Interviewer: The target is a DUF1878 family protein from Sporosarcina: MNSNELFKMINQCVDELDFITARKYMEDNIELVKTHKHRLQRNAQDLFEFVLNSDGRRLTQSEIKVLHAINDYAVHFNIRSFKLMVKEHAGLVSREDTLTYLNQDARALLESMHIVSPIEE

The starting antibody Fv, numbered sequentially along each chain, is: VH: QVQLVQSGAEVKKPGSSVKVSCKASGGTFNNFFINWVRQAPGQGLEWMGGIFPFNGNTNYAQKFQGRVTITADKSTSTAYMELSSLRSEDTAVYYCARRPLPGWDHPSALDVWGQGTTVTVSS VL: QSVLTQPPSASGTPGQRVTISCSGSSSIMDWLMINWYQQLPGTAPKLLIYDNNKRSSGVPDRFSGSKSGTSASLAISGLQSEDEADYYCAAYDTLNSRWVFGGGIKLTVL

Co-folded model of the target and the binder:
């Protein structure tokens, strides 16, 4: 796979909310993606920052508002707004520590859409 | 401007039920949540539950689960709260209040309140 | 055992700046977007502050909100006699789908 094909596939995976596949391509090609990060679209760059940096920095007030909106959309079954918010905040949604701030409905939707892996315990 | 107008004061006996109404005007009734908050004399605010009138989805505070029923009638833009098995400690002012639909720049707050309905439970 | 804790009372004199507090654990205070409500005697609560620090429409700029660490604060500058009321902090907790209210604080203007 040439580099143009790689970046196109990563951006497409993120557009389709396939964050598991997008992360796998990023992790398998980490130095190439790191060197050409500007070739990722904004939400794919956001996901890549998570791949590069797994430290548990504090969530910003803006990020917390996003989590509240995601929870609220999930409880009230606003699937269109839920998907748009998740797509715009791929890195946030992919953080391990963020999953403890998602309610049961939001976690079930993310898992059923294969956006995140199910979490044991 | 959205306004919430509640039904009048009620005097009830222990063991009975009360149903308080909350009529909304000046907005689309489907576009916000209605919450019920009560206040016993000299006490603080206590959330009871809420409803999203668009789909009828409800949530209740655990303390009131099984005694409170919240409903909405979209045709009259009116929400209702019914509290059963009344006790003297249920004597309070009952408020309805709206929370706007969630959004990035919309408040997650109770921004419009009804005038309150006094319910007195006595023998 | 409230999630949000407020002292029962506070006081100030006309023209002073007073600060009304609302406490919680560090994790709860990081999570909740704090609102402030004013309740004048015999009236329904009125929204003053939402999202920690944003004033509701028509609220004078002498009212301000902040949040840091284990505490949220409502500051009232240029205190006036009509500010004598009960003040509540509150938030909608989307994780548990519930409203959380502080116990309220009675502000007396001396």
């Amino acid at each position: 796979m040439n580099s143009n094909e790689l970046f196109k596939m990563i951006n497409q995976c993120v557009d389709e909310l396939d964050f598991i596949t997008a992360r796998k391509y990023m992790e398998d090609n980490i130095e190439l993606v790191k060197t050409h990060k500007h070739r990722l679209q904004r939400n794919a760059q956001d996901l890549f920052e998570f791949v590069l940096n797994s430290d548990g920095r504090r969530l910003t007030q803006s990020e917390i508002k996003v989590l509240h909106a995601i929870n609220d959309y999930a409880v009230h079954f606003n699937i269109r707004s839920f998907k748009l918010m998740v797509k715009e905040h791929a890195g946030l949604v992919s953080r391990e520590d963020t999953l403890t701030y998602l309610n049961q409905d939001a976690r079930a939707l993310l898992e059923s859409m294969h956006i995140v892996s199910p979490i044991e315990e | 401007q959205v306004q919430l107008v509640q039904s009048g004061a009620e005097v009830k006996k222990p063991g009975s039920s009360v149903k308080v109404s909350c009529k909304a005007s000046g907005g689309t009734f489907n576009n916000f949540f209605i919450n019920w908050v009560r206040q016993a004399p000299g006490q603080g605010l206590e959330w009871m539950g809420g409803i999203f009138p668009f789909n009828g989805n409800t949530n209740y505070a655990q303390k009131f689960q099984g005694r409170v029923t919240i409903t909405a009638d979209k045709s009259t833009s009116t929400a209702y709260m019914e509290l059963s098995s009344l006790r003297s400690e249920d004597t309070a002012v009952y408020y309805c209040a709206r929370r706007p639909l969630p959004g990035w720049d919309h408040p997650s707050a109770l921004d419009v309140w009804g005038q309150g309905t006094t319910v007195t439970v006595s023998s | 055992q409230s999630v949000l804790t407020q002292p029962p009372s506070a006081s100030g004199t006309p023209g002073q700046r007073v600060t009304i507090s609302c406490s919680g654990s560090s994790s709860i205070m990081d999570w909740l977007m704090i609102n402030w409500y004013q309740q004048l005697p015999g009236t329904a609560p009125k929204l003053l502050i939402y999202d920690n620090n944003k004033r509701s429409s028509g609220v004078p700029d002498r009212f301000s909100g902040s949040k840091s660490g284990t505490s949220a604060s409502l500051a009232i500058s240029g205190l006036q006699s009509e500010d004598e009321a009960d003040y509540y902090c509150a938030a909608y907790d989307t994780l548990n789908s519930r409203w959380v209210f502080g116990g309220g604080i009675k502000l007396t203007v001396l």

Designer: All structures and binding effects here come from computation, not measurement.

Interviewer: With VH W104→E/VL M33→G, does predicted binding go down?

Designer: Yes, sharply. In the starting baseline, VH W104 makes a backbone hydrogen bond with target K65, and VL M33 rests against target Q61 and K65. The variant has no reliable pose, so lost packing is only a possible cause.

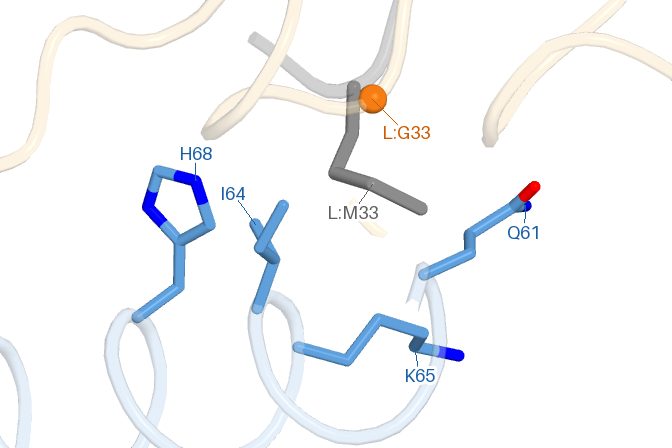
VL M33→G overlaid on the earlier pose near target Q61 and K65, with the old side chain gray, the new orange and target residues blue. Here and below, any dashes link polar atoms that lie close in one sampled model; only those that persist from model to model count as bonds in the text.

Interviewer: In what direction, if any, does VH W104→E/VL T94→I move binding?

Designer: Far downward, in the prediction. VL T94 hydrogen-bonds to target H68 and N71, which isoleucine's side chain cannot do. The variant's placement is uncertain, and either substitution could be responsible.

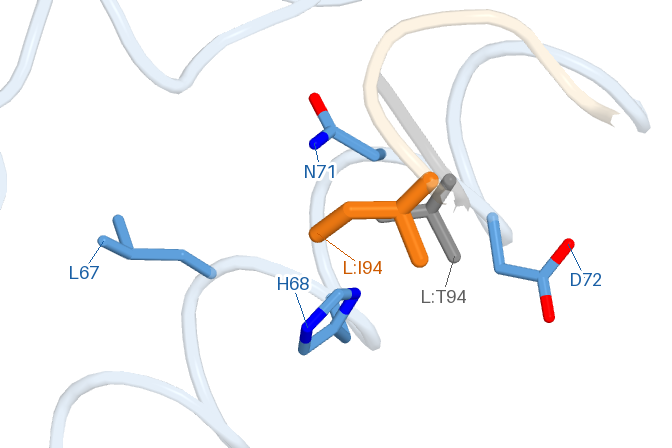
VL T94→I overlaid on the earlier pose near target H68 and N71.

Interviewer: Is binding enhanced by VH F33→K/VL T94→Y?

Designer: No, it is predicted to be greatly diminished. VH F33 lies against target H76, and tyrosine may be too bulky to copy VL T94's bonds, but no dependable pose confirms this.

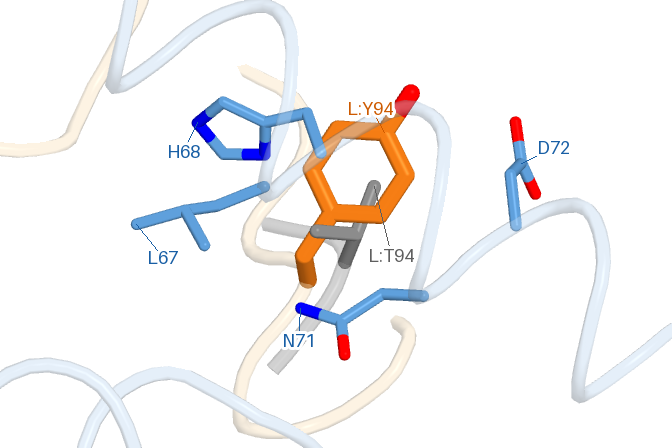
VL T94→Y overlaid on the earlier pose near target H68 and N71.

Interviewer: How does binding shift, if at all, with VH F52→L?

Designer: Predicted binding shifts upward, making this the baseline. Leucine keeps phenylalanine's contact with target H76, while VH F54 gains packing there and VH N55 bonds to target V75's backbone. VL L95 loses contact with target N103. The smaller hydrophobic residue may let its loop settle closer.

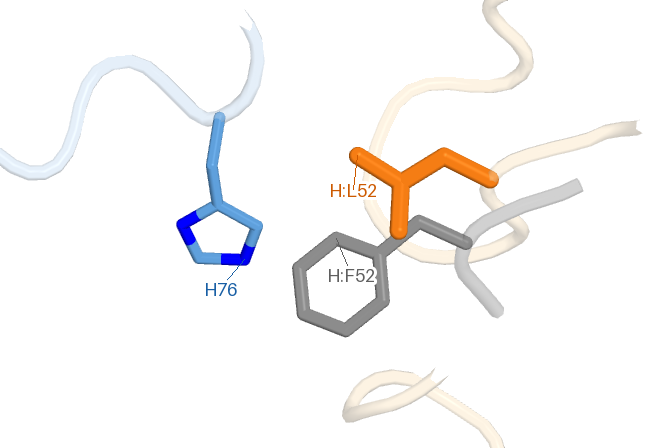
VH F52→L beside target H76.

Interviewer: True or false: VH P102→V/VL W31→K/VL T94→N changes binding very little against that baseline.

Designer: False; modelled binding deteriorates greatly. VL W31 covers target I64, L67, H68 and Y101, whereas lysine packs only against T100 and Y101, probably leaving a hydrophobic patch exposed. Asparagine drops the hydrogen bond to target H68, and valine loses target Y73.

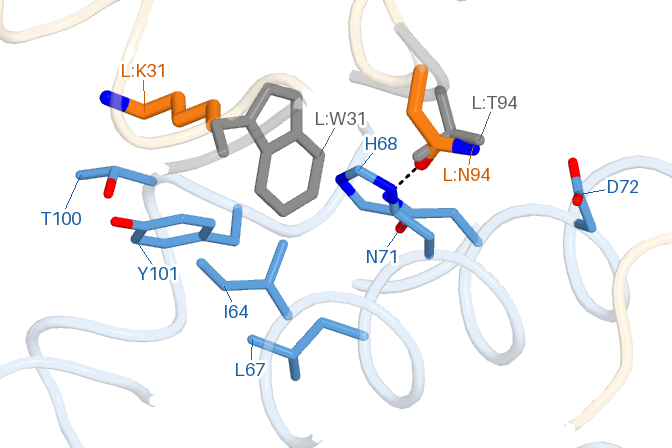
VL T94→N/VL W31→K among target I64, H68, N71 and Y101.

Interviewer: Does binding fall after VL D30→I/VL T94→Y?

Designer: Yes, a steep fall is predicted. Isoleucine gives up VL D30's salt bridge with target R58. Tyrosine lies against target H68 and D72 but loses threonine's hydrogen bonds. New packing elsewhere apparently cannot replace these polar contacts.

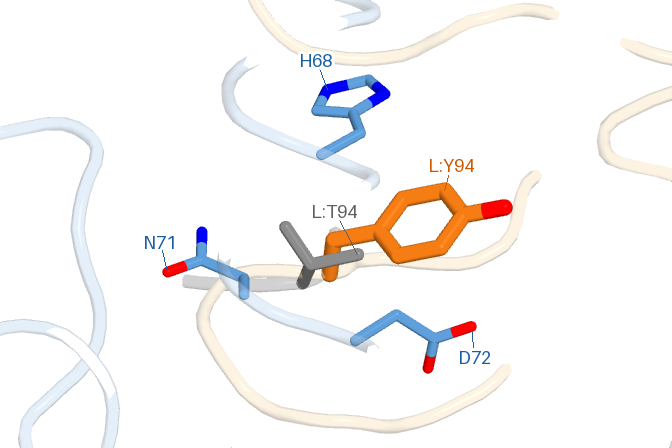
VL T94→Y beside target H68, N71 and D72.

Interviewer: Which way, if any, does VL W31→I/VL D51→E/VL N52→Q move binding?

Designer: Strongly downward, as computed. In the baseline, VL D51 pairs with target K65 and VL N52 bonds to target Q61. Lengthening both while shrinking VL W31 may spoil the fit, though no trustworthy pose emerges.

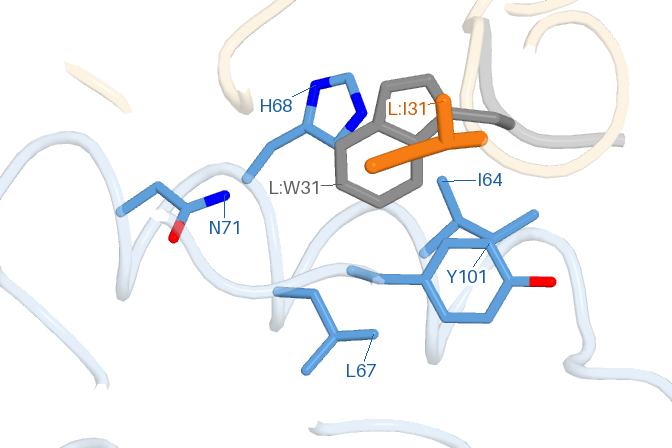
VL W31→I near target I64, L67, H68 and Y101.

Interviewer: Does VH F33→D/VL W31→Y/VL T94→Y enhance binding?

Designer: No, expected binding is diminished. VL Y31 bonds to target N71 but loses packing against I64 and L67, and VL Y94 lacks threonine's bonds to target H68 and N71. Where VH F33 only grazes target D72, aspartate brings a like charge close, yet also hydrogen-bonds to target H76. These effects cannot be separated here.

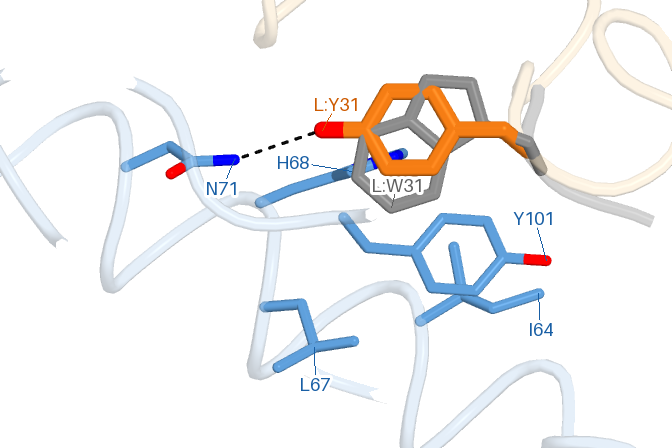
VL W31→Y near target H68, N71 and Y101.

Interviewer: What shift, if any, comes with VH F54→R/VL W31→Y?

Designer: A large downward one in predicted binding. Arginine loses VH F54's packing against target H76, and tyrosine packs only against target Y101. The pose moves too, suggesting that the original rings help position the antibody.

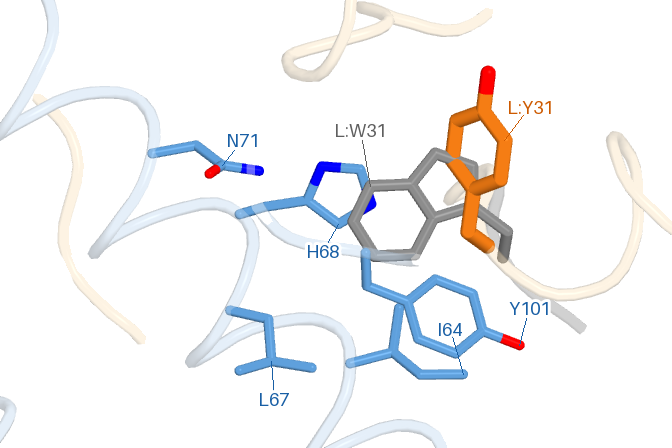
VL W31→Y near target I64, L67 and Y101.

Interviewer: True or false: VH F54→R/VL M33→G leaves binding about level.

Designer: False; computed binding is far weaker. The baseline sets VH F54 against target H76 and VL M33 against target I64 and K65. Losing both is a plausible cause, but the variant cannot be placed reliably.

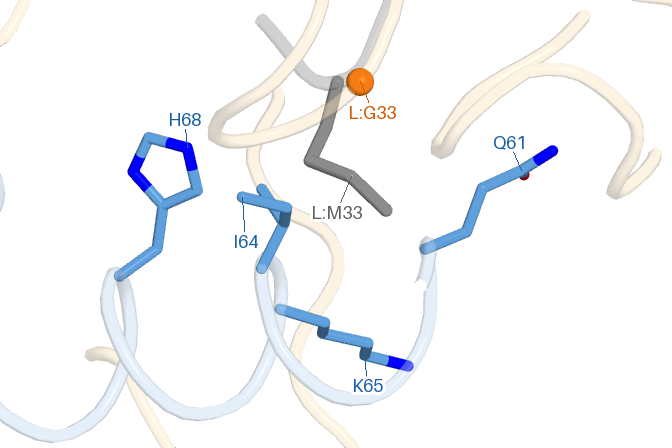
VL M33→G overlaid on the earlier pose near target I64 and K65.

Interviewer: Does binding go down with VH N30→Y/VH P102→T/VH G103→H?

Designer: No, it is predicted to rise, and all three enter the baseline. Threonine keeps proline's packing against target A69 and D72, loses Y73 and adds a hydrogen bond to D72. VH positions 30 and 103 have little target contact before or after. The bond may help, but no substitution is isolated.

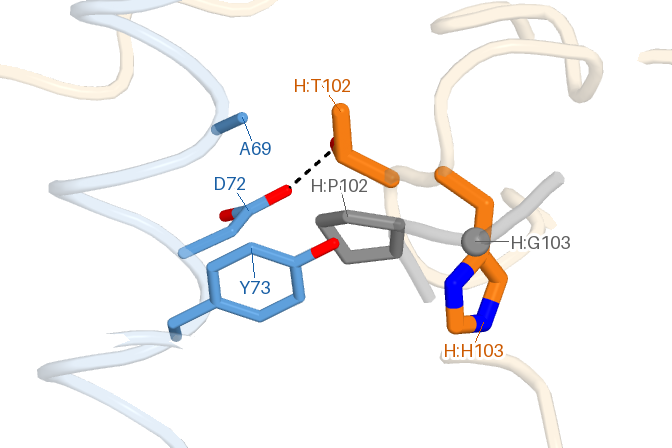
VH P102→T/VH G103→H near target A69, D72 and Y73.

Interviewer: In what direction, if any, does VH T102→N/VL K54→R/VL S97→R take binding?

Designer: Far downward, by prediction. The variant alters the residue bonding to target D72, keeps a positive charge near target K65 and adds bulk near target V75. Without a credible pose, the cause stays open.

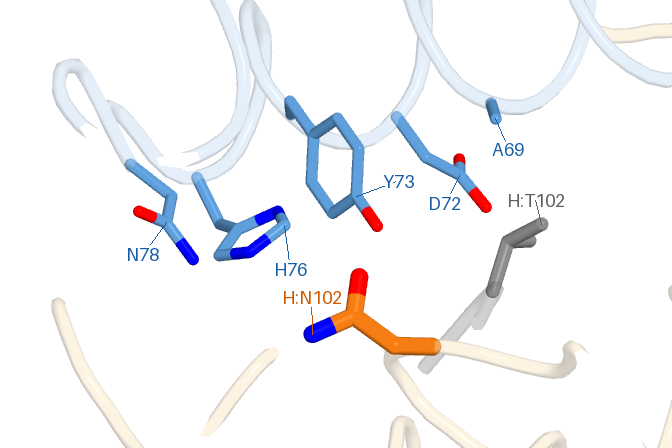
VH T102→N overlaid on the earlier pose near target A69 and D72.

Interviewer: Is binding strengthened by VH F33→D/VH T102→P?

Designer: Yes, modelled binding improves, and this becomes the baseline. VH F33 has no steady contact, whereas aspartate hydrogen-bonds to target H76. The restored proline touches target D72 without threonine's bond, so that bond seems dispensable. VL D30 and framework residue VL K67 also gain bonds to target Q61. Credit belongs to the pair of substitutions.

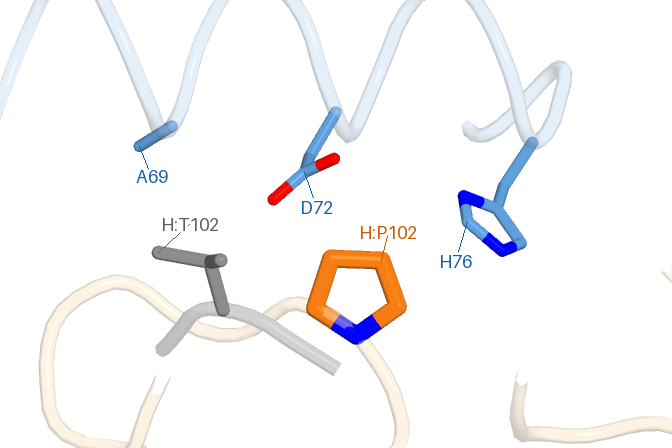
VH T102→P near target A69, D72 and H76.

Interviewer: How does binding respond, if at all, to VL W31→G/VL L95→I?

Designer: It shifts far downward in the model. Glycine keeps the backbone bond to target H68 but none of tryptophan's packing, and isoleucine holds target Y101 while losing L102. VL T94 also loses its bond to target H68. The missing hydrophobic surface probably matters.

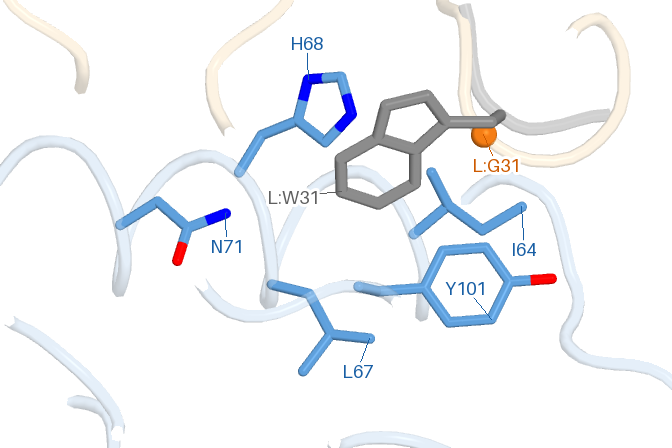
VL W31→G near target I64, L67, H68 and Y101.

Interviewer: True or false: VH W104→F/VL W31→I/VL Y92→H hardly changes binding.

Designer: False; predicted binding deteriorates badly. Phenylalanine keeps target M85 and adds contacts, while VL position 92 stays marginal. Isoleucine, however, loses packing against target I64, L67 and H68, which suggests that hydrophobicity without tryptophan's breadth is insufficient.

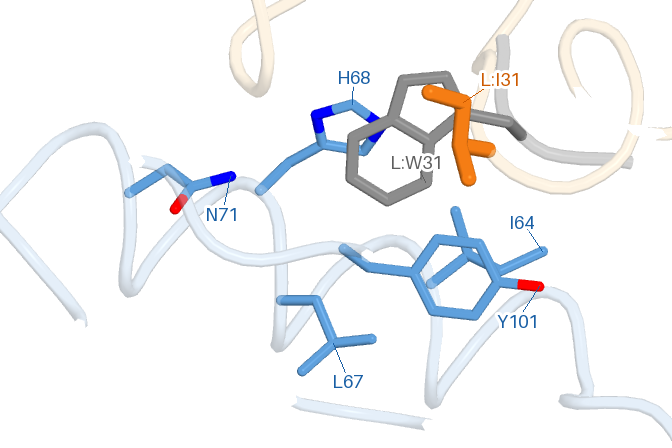
VL W31→I beside target I64, L67, H68 and Y101.

Interviewer: Does binding drop with VH N55→D/VH D105→I?

Designer: Yes, a large drop is computed. Both positions at most brush the target before and after, so their own contacts don't explain it. The effect may be indirect: VH D33 loses its bond to target H76, VH P102 its packing against target D72, and VL D30 its bond to target Q61.

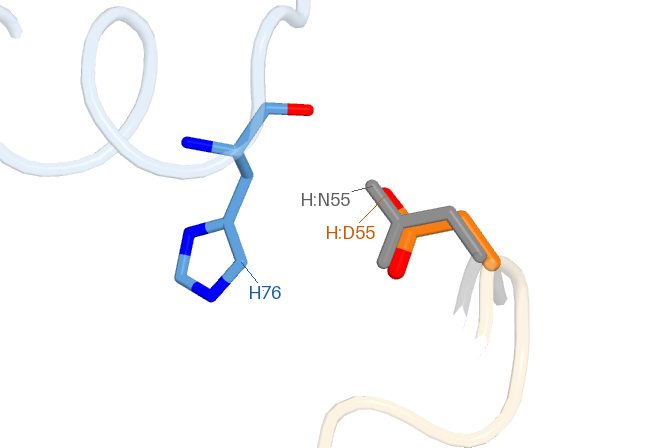
VH N55→D near target H76, with the old binder overlaid on the new pose.

Interviewer: Which design ranks best overall?

Designer: The one carrying VH N30→Y/VH F33→D/VH F52→L/VH G103→H, with VL unchanged. It has a confident modelled interface and is predicted to bind far better than the start: VH: QVQLVQSGAEVKKPGSSVKVSCKASGGTFYNFDINWVRQAPGQGLEWMGGILPFNGNTNYAQKFQGRVTITADKSTSTAYMELSSLRSEDTAVYYCARRPLPHWDHPSALDVWGQGTTVTVSS VL: QSVLTQPPSASGTPGQRVTISCSGSSSIMDWLMINWYQQLPGTAPKLLIYDNNKRSSGVPDRFSGSKSGTSASLAISGLQSEDEADYYCAAYDTLNSRWVFGGGIKLTVL

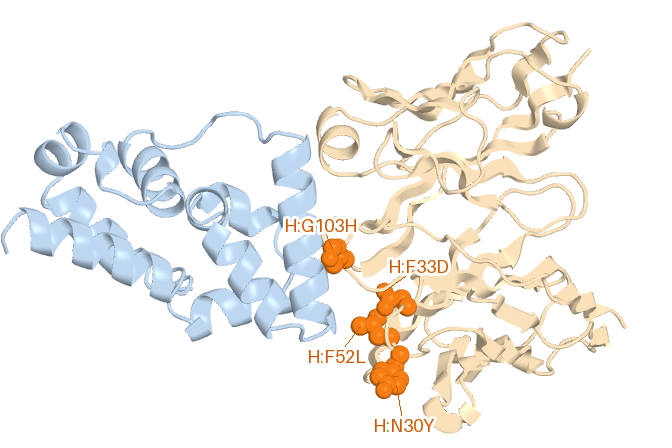
The whole final complex, with the target pale blue, the binder pale orange and side chains differing from the start as orange spheres.

Interviewer: What does this target want from a binder?

Designer: The predictions favor a broad tryptophan at VL 31, covering target I64, L67, H68 and Y101, and a small, hydrogen-bonding threonine at VL 94 for target H68 and N71. Around them, aspartates at VL 30 and 51 pair with target R58 and K65, while VL M33 and L95 supply packing.

In VH, they favor surrounding target H76 with leucine at 52, phenylalanine at 54 and a hydrogen-bonding aspartate at 33. VH R99 and P102 meet target D72, and VH W104 rests against target M85.

They disfavor variants that shrink VL W31, enlarge VL T94, strip VL M33 to glycine, or put charges at VH 54 or 104. Only VH F52→L appears alone, so the other preferences are inferred from contacts and combined substitutions.